Client: What surface of the target does the binder cover?

Consultant: A mostly helical patch, with some adjoining loop, on a CZB domain-containing protein from Methylophaga. The binder is an antibody Fv. Its structures and binding outcomes here are all computer predictions, not measurements.

Client: The target sequence is: MQKIILMASTASFLNTVKLDHAVWKNQIYAAIDTENYQFSVNDHTQCRLGEWYYRGAGASEYVALNNFKAIEKPHEQVHVSGKAAIQAAANGDKAETLNMLSAMEHASIQVVSAIDDLLDEYFNQLHRYSK

The starting Fv is: VH: EVQLQESGPSLVKPSQTLSLTCSVTGDSVDDGIWSWIRKFPGNKLEYMGYIFFNGITFYHPSLKSRISITRDTSKNQYYLQLNSVTTEDTATYYCASNAYNVWGAGTTVTVSS VL: DIVLTQSPATLSVTPGDSVSLSCRASQSVSIYLHWYQQKSHESPRLLIKYISQSLSGIPSRFSGSGSGTDFTLSINSVETEDFGMYFCQQGLSAPQTFGGGTKLEIK

This is the structural model for those sequences.
Amino acid sequence: MQKIILMASTASFLNTVKLDHAVWKNQIYAAIDTENYQFSVNDHTQCRLGEWYYRGAGASEYVALNNFKAIEKPHEQVHVSGKAAIQAAANGDKAETLNMLSAMEHASIQVVSAIDDLLDEYFNQLHRYSK
Amino acid sequence: EVQLQESGPSLVKPSQTLSLTCSVTGDSVDDGIWSWIRKFPGNKLEYMGYIFFNGITFYHPSLKSRISITRDTSKNQYYLQLNSVTTEDTATYYCASNAYNVWGAGTTVTVSS
Amino acid sequence: DIVLTQSPATLSVTPGDSVSLSCRASQSVSIYLHWYQQKSHESPRLLIKYISQSLSGIPSRFSGSGSGTDFTLSINSVETEDFGMYFCQQGLSAPQTFGGGTKLEIK
């Protein structure tokens, strides 16, 4: 019972984080579309996933899972590439803007995949040990 | 088997810098999350901060202006530096691994003139 | 900062007694409430994680319960080896905080 509740709570939170990143990416596109090049977005340590990862339950409760570390680099890359796209747009470099937006979207897919892998690993460990 | 061992001075004068070393065996400090925690004479525990495998740190807000946690992966060690100490910093200092829930034995530091 | 308040500060008991130690959080800590034991001259030892999950090797006389802001560590039939300090700790958000502790001592 307690293990099922813990797993459902963790899955619900991490799925909400996926939505947060969709919203974050839309802010990048909106900043470029409206030419708001001074738009400031949080870095990967300050978003909700970053808070969970570095200063929340991720840091204290999930660090031993193999797939925990795998989230870090693509998550950073989403934020770095998104900010770089805004900067390239500010410089009038359309080719680099598109290149950085493509990198951001690729990294975003990797983050979702890493979160799903972490959840699968966590579920498999709880299921195996509870049976 | 992961093991942690604190080392450093047992006596430090007020206004000096407290420097402690945690030596790690059984795993690498560039994997996981490595913490410093202290226990005051009244049995109060304080989580001072930690360092991630990628070098990102978190510090307790009350210590942020005077604390530094660093690492040396070639020696497999990580370090605590606490500047401008006062007698209120007298405590037992522990290093700990979040990934393995393993604590060092602790080292008692007295701040006294 | 999330404040954890433990009560009582001291419990004096005879071996064989059953006891309950309280931990109250200033705000919800979800499921991320843990219990540590610290005996004299030893480092803290994790007993219970996620409110009620005992670690491997922890005697069955230890159990945890509670939710949200109110948590209890129960020790059924205290043994002489159980005397020492007990701390709750929240892992929900930094700075991770500990309760002030409950000292379990022989009457």

Where do they meet?

Consultant: Numbering is sequential along each chain; binder residues are marked heavy or light, and all others are the target's. The heavy chain covers Tyr53, Tyr54, Ala59 and Val63 and reaches Lys69 and Glu72. The light chain surrounds Glu61 and hydrogen-bonds to the backbone at Arg55 and Ala57. Each variant is compared with its parent, the best design so far.

Client: What would you expect from heavy N54S with light S30A/A94W?

Consultant: Stronger binding is predicted, so this becomes the parent. Heavy Asn54 hydrogen-bonds to Tyr54 and Glu72; the shorter serine engages only Glu72, through both side chain and backbone. Light Trp94 keeps alanine's contacts with Arg55, offering it a broader face, while light position 30 has no lasting contact either way. Neighbouring heavy-chain rings also shift their contacts, and no single substitution can take the credit.

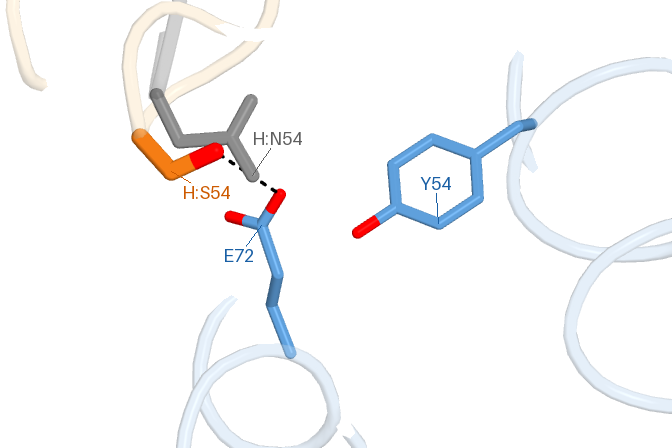
Heavy N54S beside target Tyr54 and Glu72, with the old side chain gray, the new one orange and target residues blue. Only one of the repeated predictions is pictured each time, with dashes for its possible hydrogen bonds; the text goes by what most predictions agree on, which may be fewer bonds.

Client: In which direction does heavy Y50L with light Y50F push binding?

Consultant: Downward, in the prediction, so the parent stays. Heavy Leu50 loses tyrosine's hydrogen bond to the Tyr54 backbone. Light Phe50 still rests against Leu6 and Glu61 but cannot hydrogen-bond to the glutamate. Both substitutions remove a bonding hydroxyl, a plausible cause, and backbone bonds to Glu72 and Ala57 disappear too.

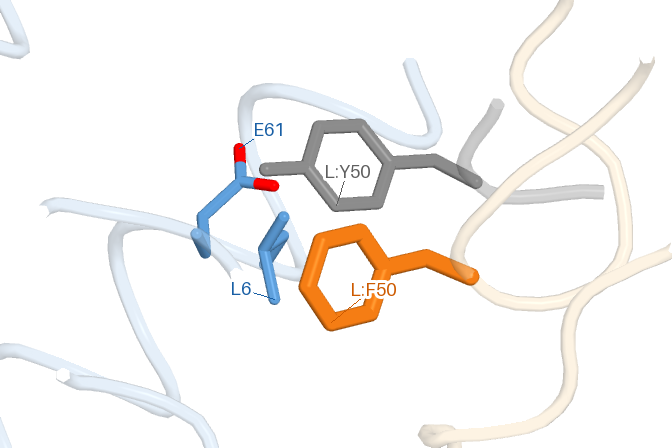
Light Y50F with target Leu6 and Glu61.

Client: Is heavy G32E bad news for binding?

Consultant: No, predicted binding rises, and the substitution is carried forward. The glycine has no lasting contact, and the glutamate only grazes Val63, which hardly explains the gain. Heavy Ala99 newly meets Ala64 and light Tyr32 meets Tyr62, so the benefit may be indirect.

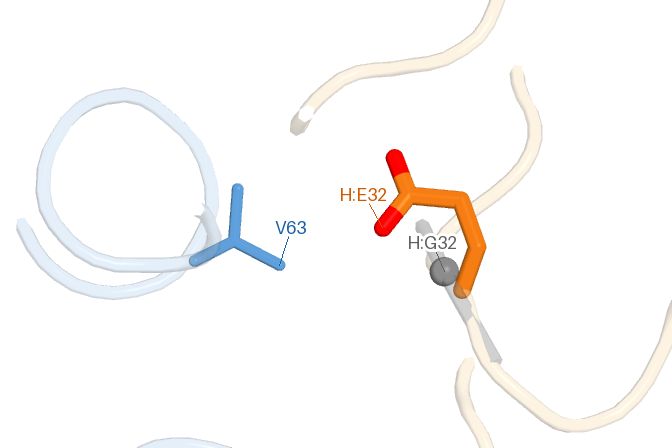
Heavy G32E near target Val63.

Client: For heavy N98I with light A30S/Y32F, which way does binding move?

Consultant: No real change is predicted, and the parent stays. Heavy Ile98 trades asparagine's hydrogen bond to the Ala59 backbone for packing against Ser60 and Val63. Light Phe32 lets go of Tyr62 but retains Leu6, Ala57 and Glu61; light Ser30 remains disengaged. New packing may offset the lost polar contacts.

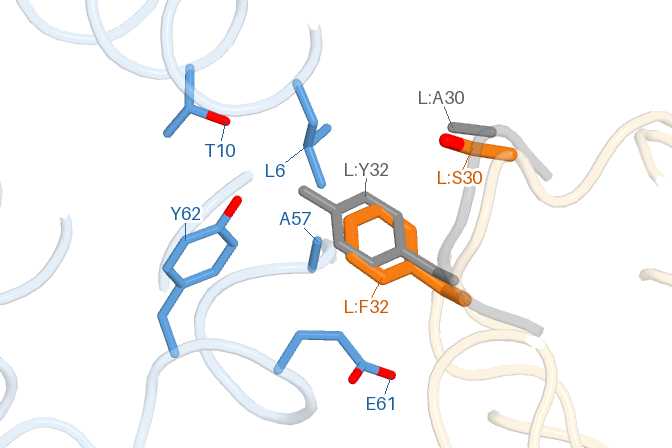
Light Y32F and A30S with target Leu6, Ala57, Glu61 and Tyr62.

Client: Would light I31Y/Y32F be expected to bind less well than the parent?

Consultant: No, comparable binding is predicted, so neither is adopted. Light Tyr31 covers Gln2 and Leu6 just as isoleucine does. Light Phe32 keeps the ring's packing and drops the hydrogen bond to Tyr62, suggesting again that this hydroxyl is dispensable.

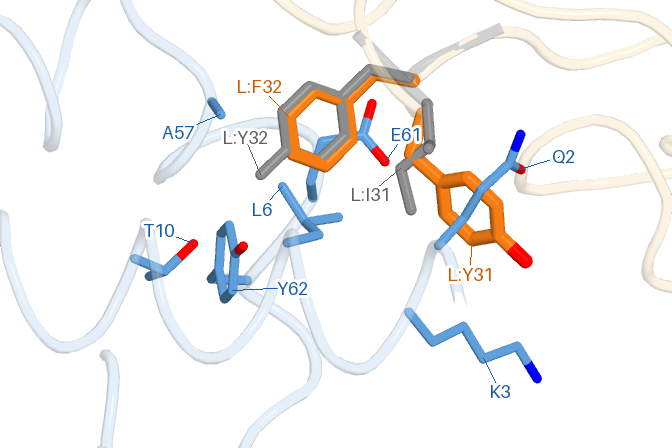
Light Y32F and I31Y with target Gln2, Leu6, Glu61 and Tyr62.

Client: What should I expect from heavy D31Q/A99G with light Y32N?

Consultant: Weaker binding is predicted, so we keep the parent. Neutral heavy Gln31 turns the salt bridge with Lys69 into a hydrogen bond. Heavy Gly99, lacking alanine's methyl, only brushes Val63 and Ala64. Light Asn32 retains Glu61 but gives up the ring's contacts with Leu6, Ala57 and Tyr62. Lost charge pairing and lost packing could both contribute.

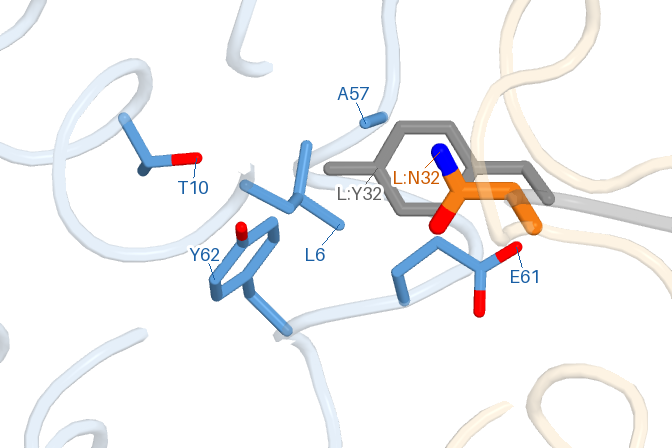
Light Y32N with target Leu6, Ala57, Glu61 and Tyr62.

Client: Where does heavy F53D with light L92R push binding?

Consultant: Sharply downward, by prediction, and the parent stays. Heavy Phe53 lies against Phe68 and Lys69; aspartate forfeits that and brings negative charge near Glu72. The Lys69 salt bridge shifts from heavy Asp31 to heavy Glu32, and hydrogen bonds to Glu72 and Ala59 are lost. Light Arg92 preserves the backbone bond to Ala57, so the aspartate is the likelier cause.

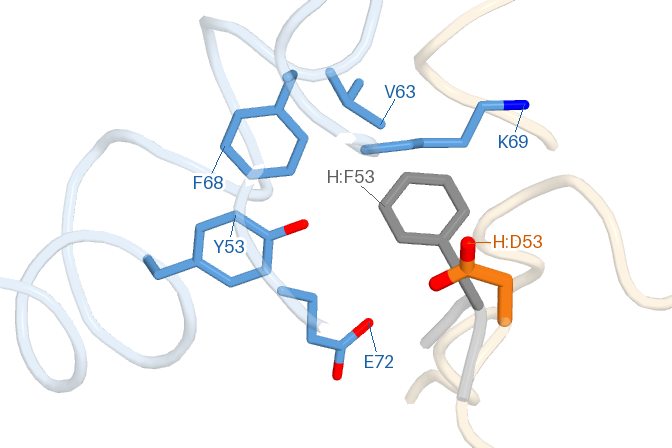
Heavy F53D with target Phe68, Lys69 and Glu72.

Client: Does heavy D30E/I56G spell trouble for binding?

Consultant: Yes, modelled binding suffers, so the parent stands. Heavy position 30 only skims Lys69 with either acid. Heavy Ile56, however, sits against Tyr54, and glycine leaves no side chain to do so. Uncovering that ring is the more plausible explanation.

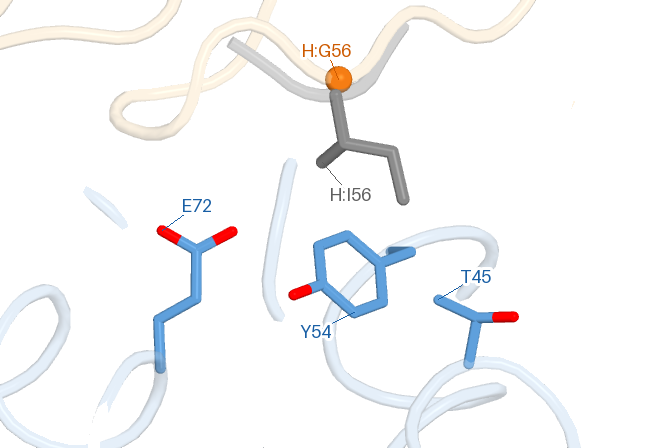
Heavy I56G with target Thr45, Tyr54 and Glu72.

Client: For light Y50H/Q53E, what is the direction of any change?

Consultant: Upward: predicted binding improves, making this the new parent. Light His50 loses tyrosine's bond to the Glu61 backbone but still hydrogen-bonds to its side chain, as phenylalanine cannot. Light Gln53 scarcely reaches Lys3, whereas glutamate forms a salt bridge with it. That charge pair probably helps, though it is not isolated from the histidine.

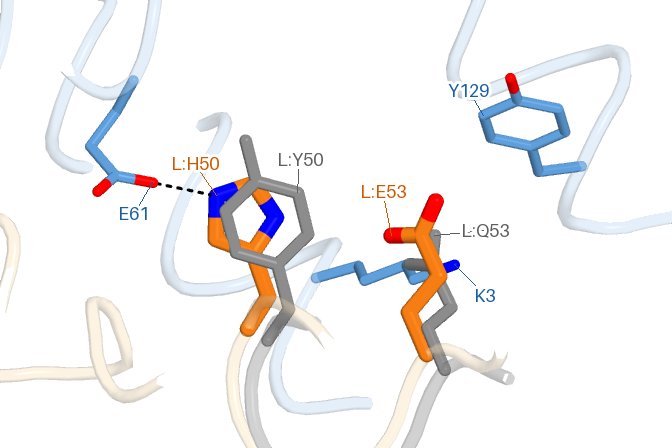
Light Y50H and Q53E with target Lys3, Glu61 and Tyr129.

Client: Would heavy I33A/Y100R with light G91R be expected to bind less well than that parent?

Consultant: Yes, weaker binding is predicted, and none is kept. Heavy Ala33 retains Val63 but loses isoleucine's reach to Ala59. Heavy Arg100 merely grazes Ala64, where tyrosine has no lasting contact. Light Arg91 keeps glycine's backbone bond to Ser60 and adds packing there. Hydrogen bonds to Ala59 and Glu72 also vanish, so lost coverage or added bulk may unsettle the fit.

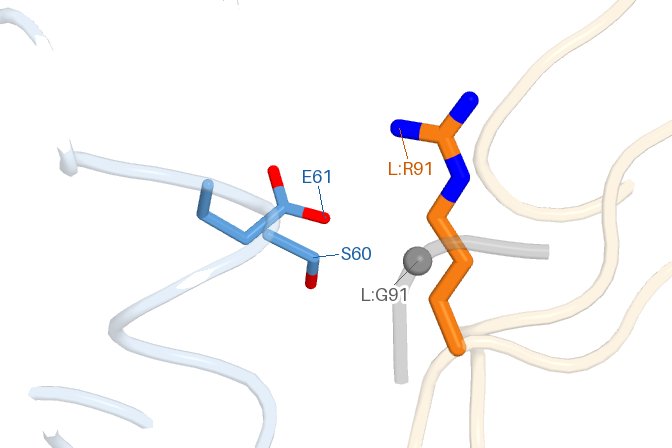
Light G91R with target Ser60 and Glu61.

Client: What would you expect from heavy F58I?

Consultant: Computed binding is roughly unchanged, so the parent stays. Isoleucine loses the ring's contact with Thr45 but still lies against Tyr54 and Arg55. A smaller hydrophobic side chain apparently suffices here.

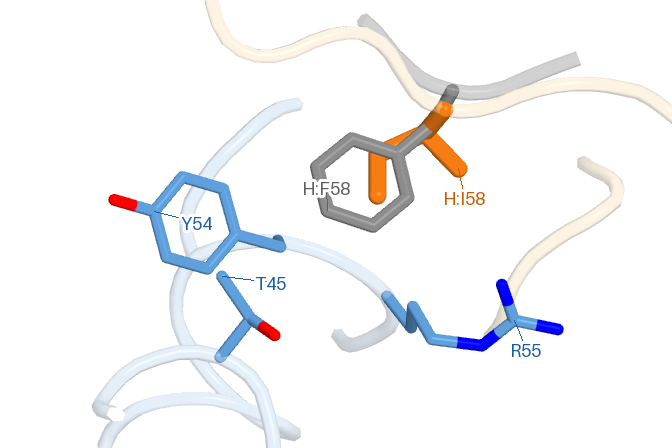
Heavy F58I with target Thr45, Tyr54 and Arg55.

Client: Which way does light L92N push binding?

Consultant: Nowhere much, in the prediction, and it is not adopted. Leucine and asparagine make the same backbone-to-backbone hydrogen bond with Ala57, which probably explains why swapping a greasy side chain for a polar one matters so little.

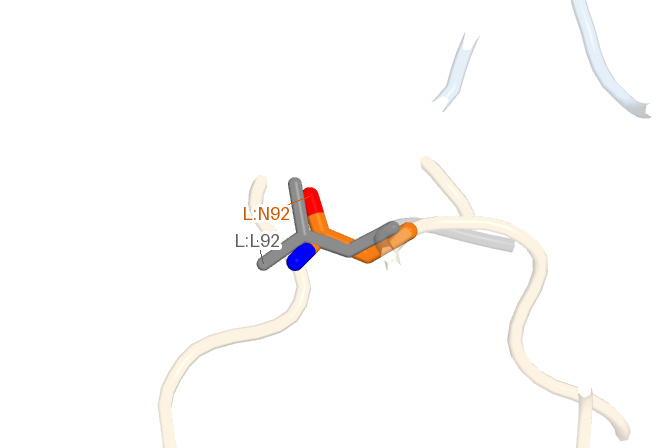
Light L92N, with no target residue close enough to be drawn.

Client: Is heavy F52Y with light Y32H/S93Q bad news?

Consultant: Yes, predicted binding falls steeply, so the parent remains. Heavy Tyr52 keeps Tyr53 and Tyr54, adding a hydrogen bond to the Tyr53 backbone and contact with Glu72, but loses Ala59, as does heavy Ile33. Light His32 hydrogen-bonds to Glu61 while abandoning Leu6, Ala57 and Tyr62. Light position 93 stays marginal, near Arg55. The new hydrogen bonds seem a poor exchange for the lost packing.

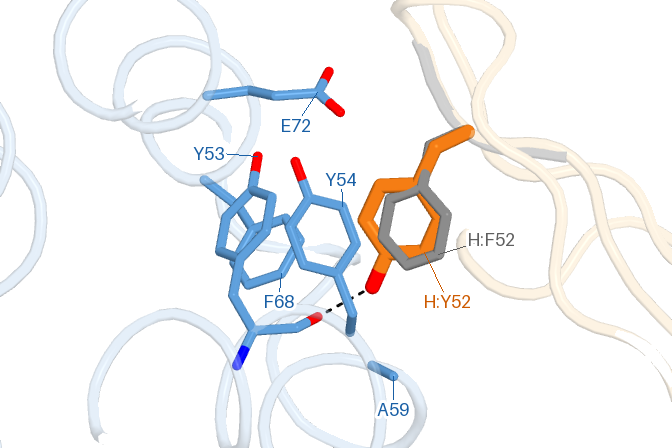
Heavy F52Y with target Tyr53, Tyr54, Ala59 and Glu72.

Client: And the direction for heavy D30M/F52L?

Consultant: Downward: modelled binding deteriorates greatly, and the parent stays. Heavy Met30, like aspartate, only skims Lys69, though it removes a nearby negative charge. Heavy Leu52 retains Tyr53 and Tyr54 but misses Ala59, and heavy Asn98 loses its bond to that residue. Both replacements for heavy Phe52 thus lose Ala59, suggesting a close fit for phenylalanine, though neither appears alone.

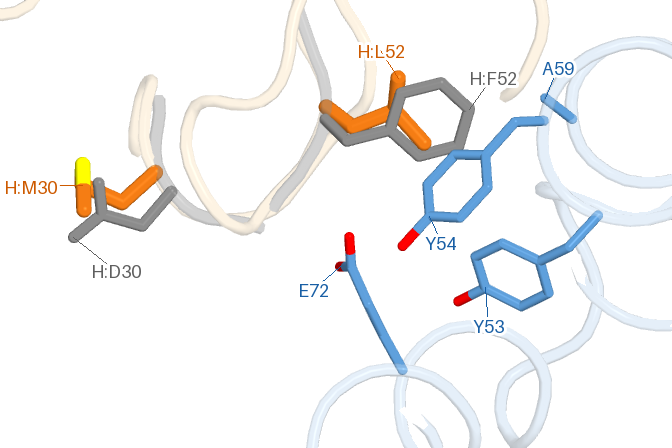
Heavy F52L and D30M with target Tyr53, Tyr54, Ala59 and Glu72.

Client: Is weaker binding predicted for heavy A99G with light I51V?

Consultant: No, comparable binding is expected, and the parent is retained. Heavy Gly99 again loosens contact with Val63 and Ala64, and light Val51 loses isoleucine's faint touch on Gln2. This suggests that the earlier decline involving heavy A99G owes more to heavy D31Q or light Y32N.

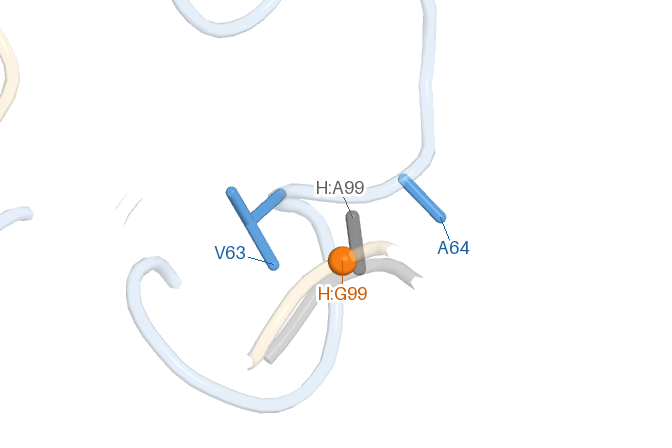
Heavy A99G with target Val63 and Ala64.

Client: Which design is best overall?

Consultant: The one carrying heavy G32E/N54S and light S30A/Y50H/Q53E/A94W. It is predicted to bind far better than the starting Fv, with a confidently modelled interface. Its sequence is: VH: EVQLQESGPSLVKPSQTLSLTCSVTGDSVDDEIWSWIRKFPGNKLEYMGYIFFSGITFYHPSLKSRISITRDTSKNQYYLQLNSVTTEDTATYYCASNAYNVWGAGTTVTVSS VL: DIVLTQSPATLSVTPGDSVSLSCRASQSVAIYLHWYQQKSHESPRLLIKHISESLSGIPSRFSGSGSGTDFTLSINSVETEDFGMYFCQQGLSWPQTFGGGTKLEIK

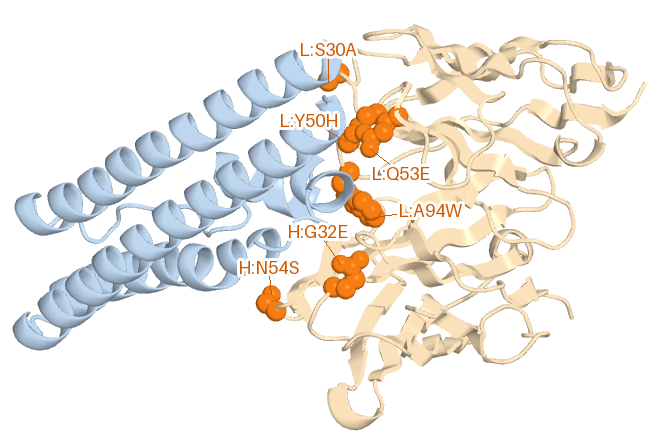
The final complex, with the target pale blue, the binder pale orange and side chains that differ from the start as orange spheres.

Client: So what does this target want from a binder?

Consultant: The predictions favor hydrophobic cover over Tyr53, Tyr54, Ala59, Val63 and Phe68, supplied by heavy Ile33, Phe52, Phe53 and Ile56, with phenylalanine or isoleucine at heavy 58. Light 32 suits tyrosine or phenylalanine, spanning Leu6 to Glu61.

Around that, they favor acids facing the lysines, heavy Asp31 at Lys69 and light Glu53 at Lys3, and donors facing the glutamates, heavy Ser54 at Glu72 and light His34 and His50 at Glu61. Heavy Tyr50 and light Gly91, Leu92 and Trp94 anchor the target's backbone, and heavy Glu32 seems to help indirectly.

They disfavor an acid at heavy 53 near Glu72, replacing heavy Phe52, stripping heavy Ile56, a smaller polar residue at light 32, and losing hydrogen bonding at heavy and light 50 together. These warnings come from combined substitutions, so each position's share remains an inference.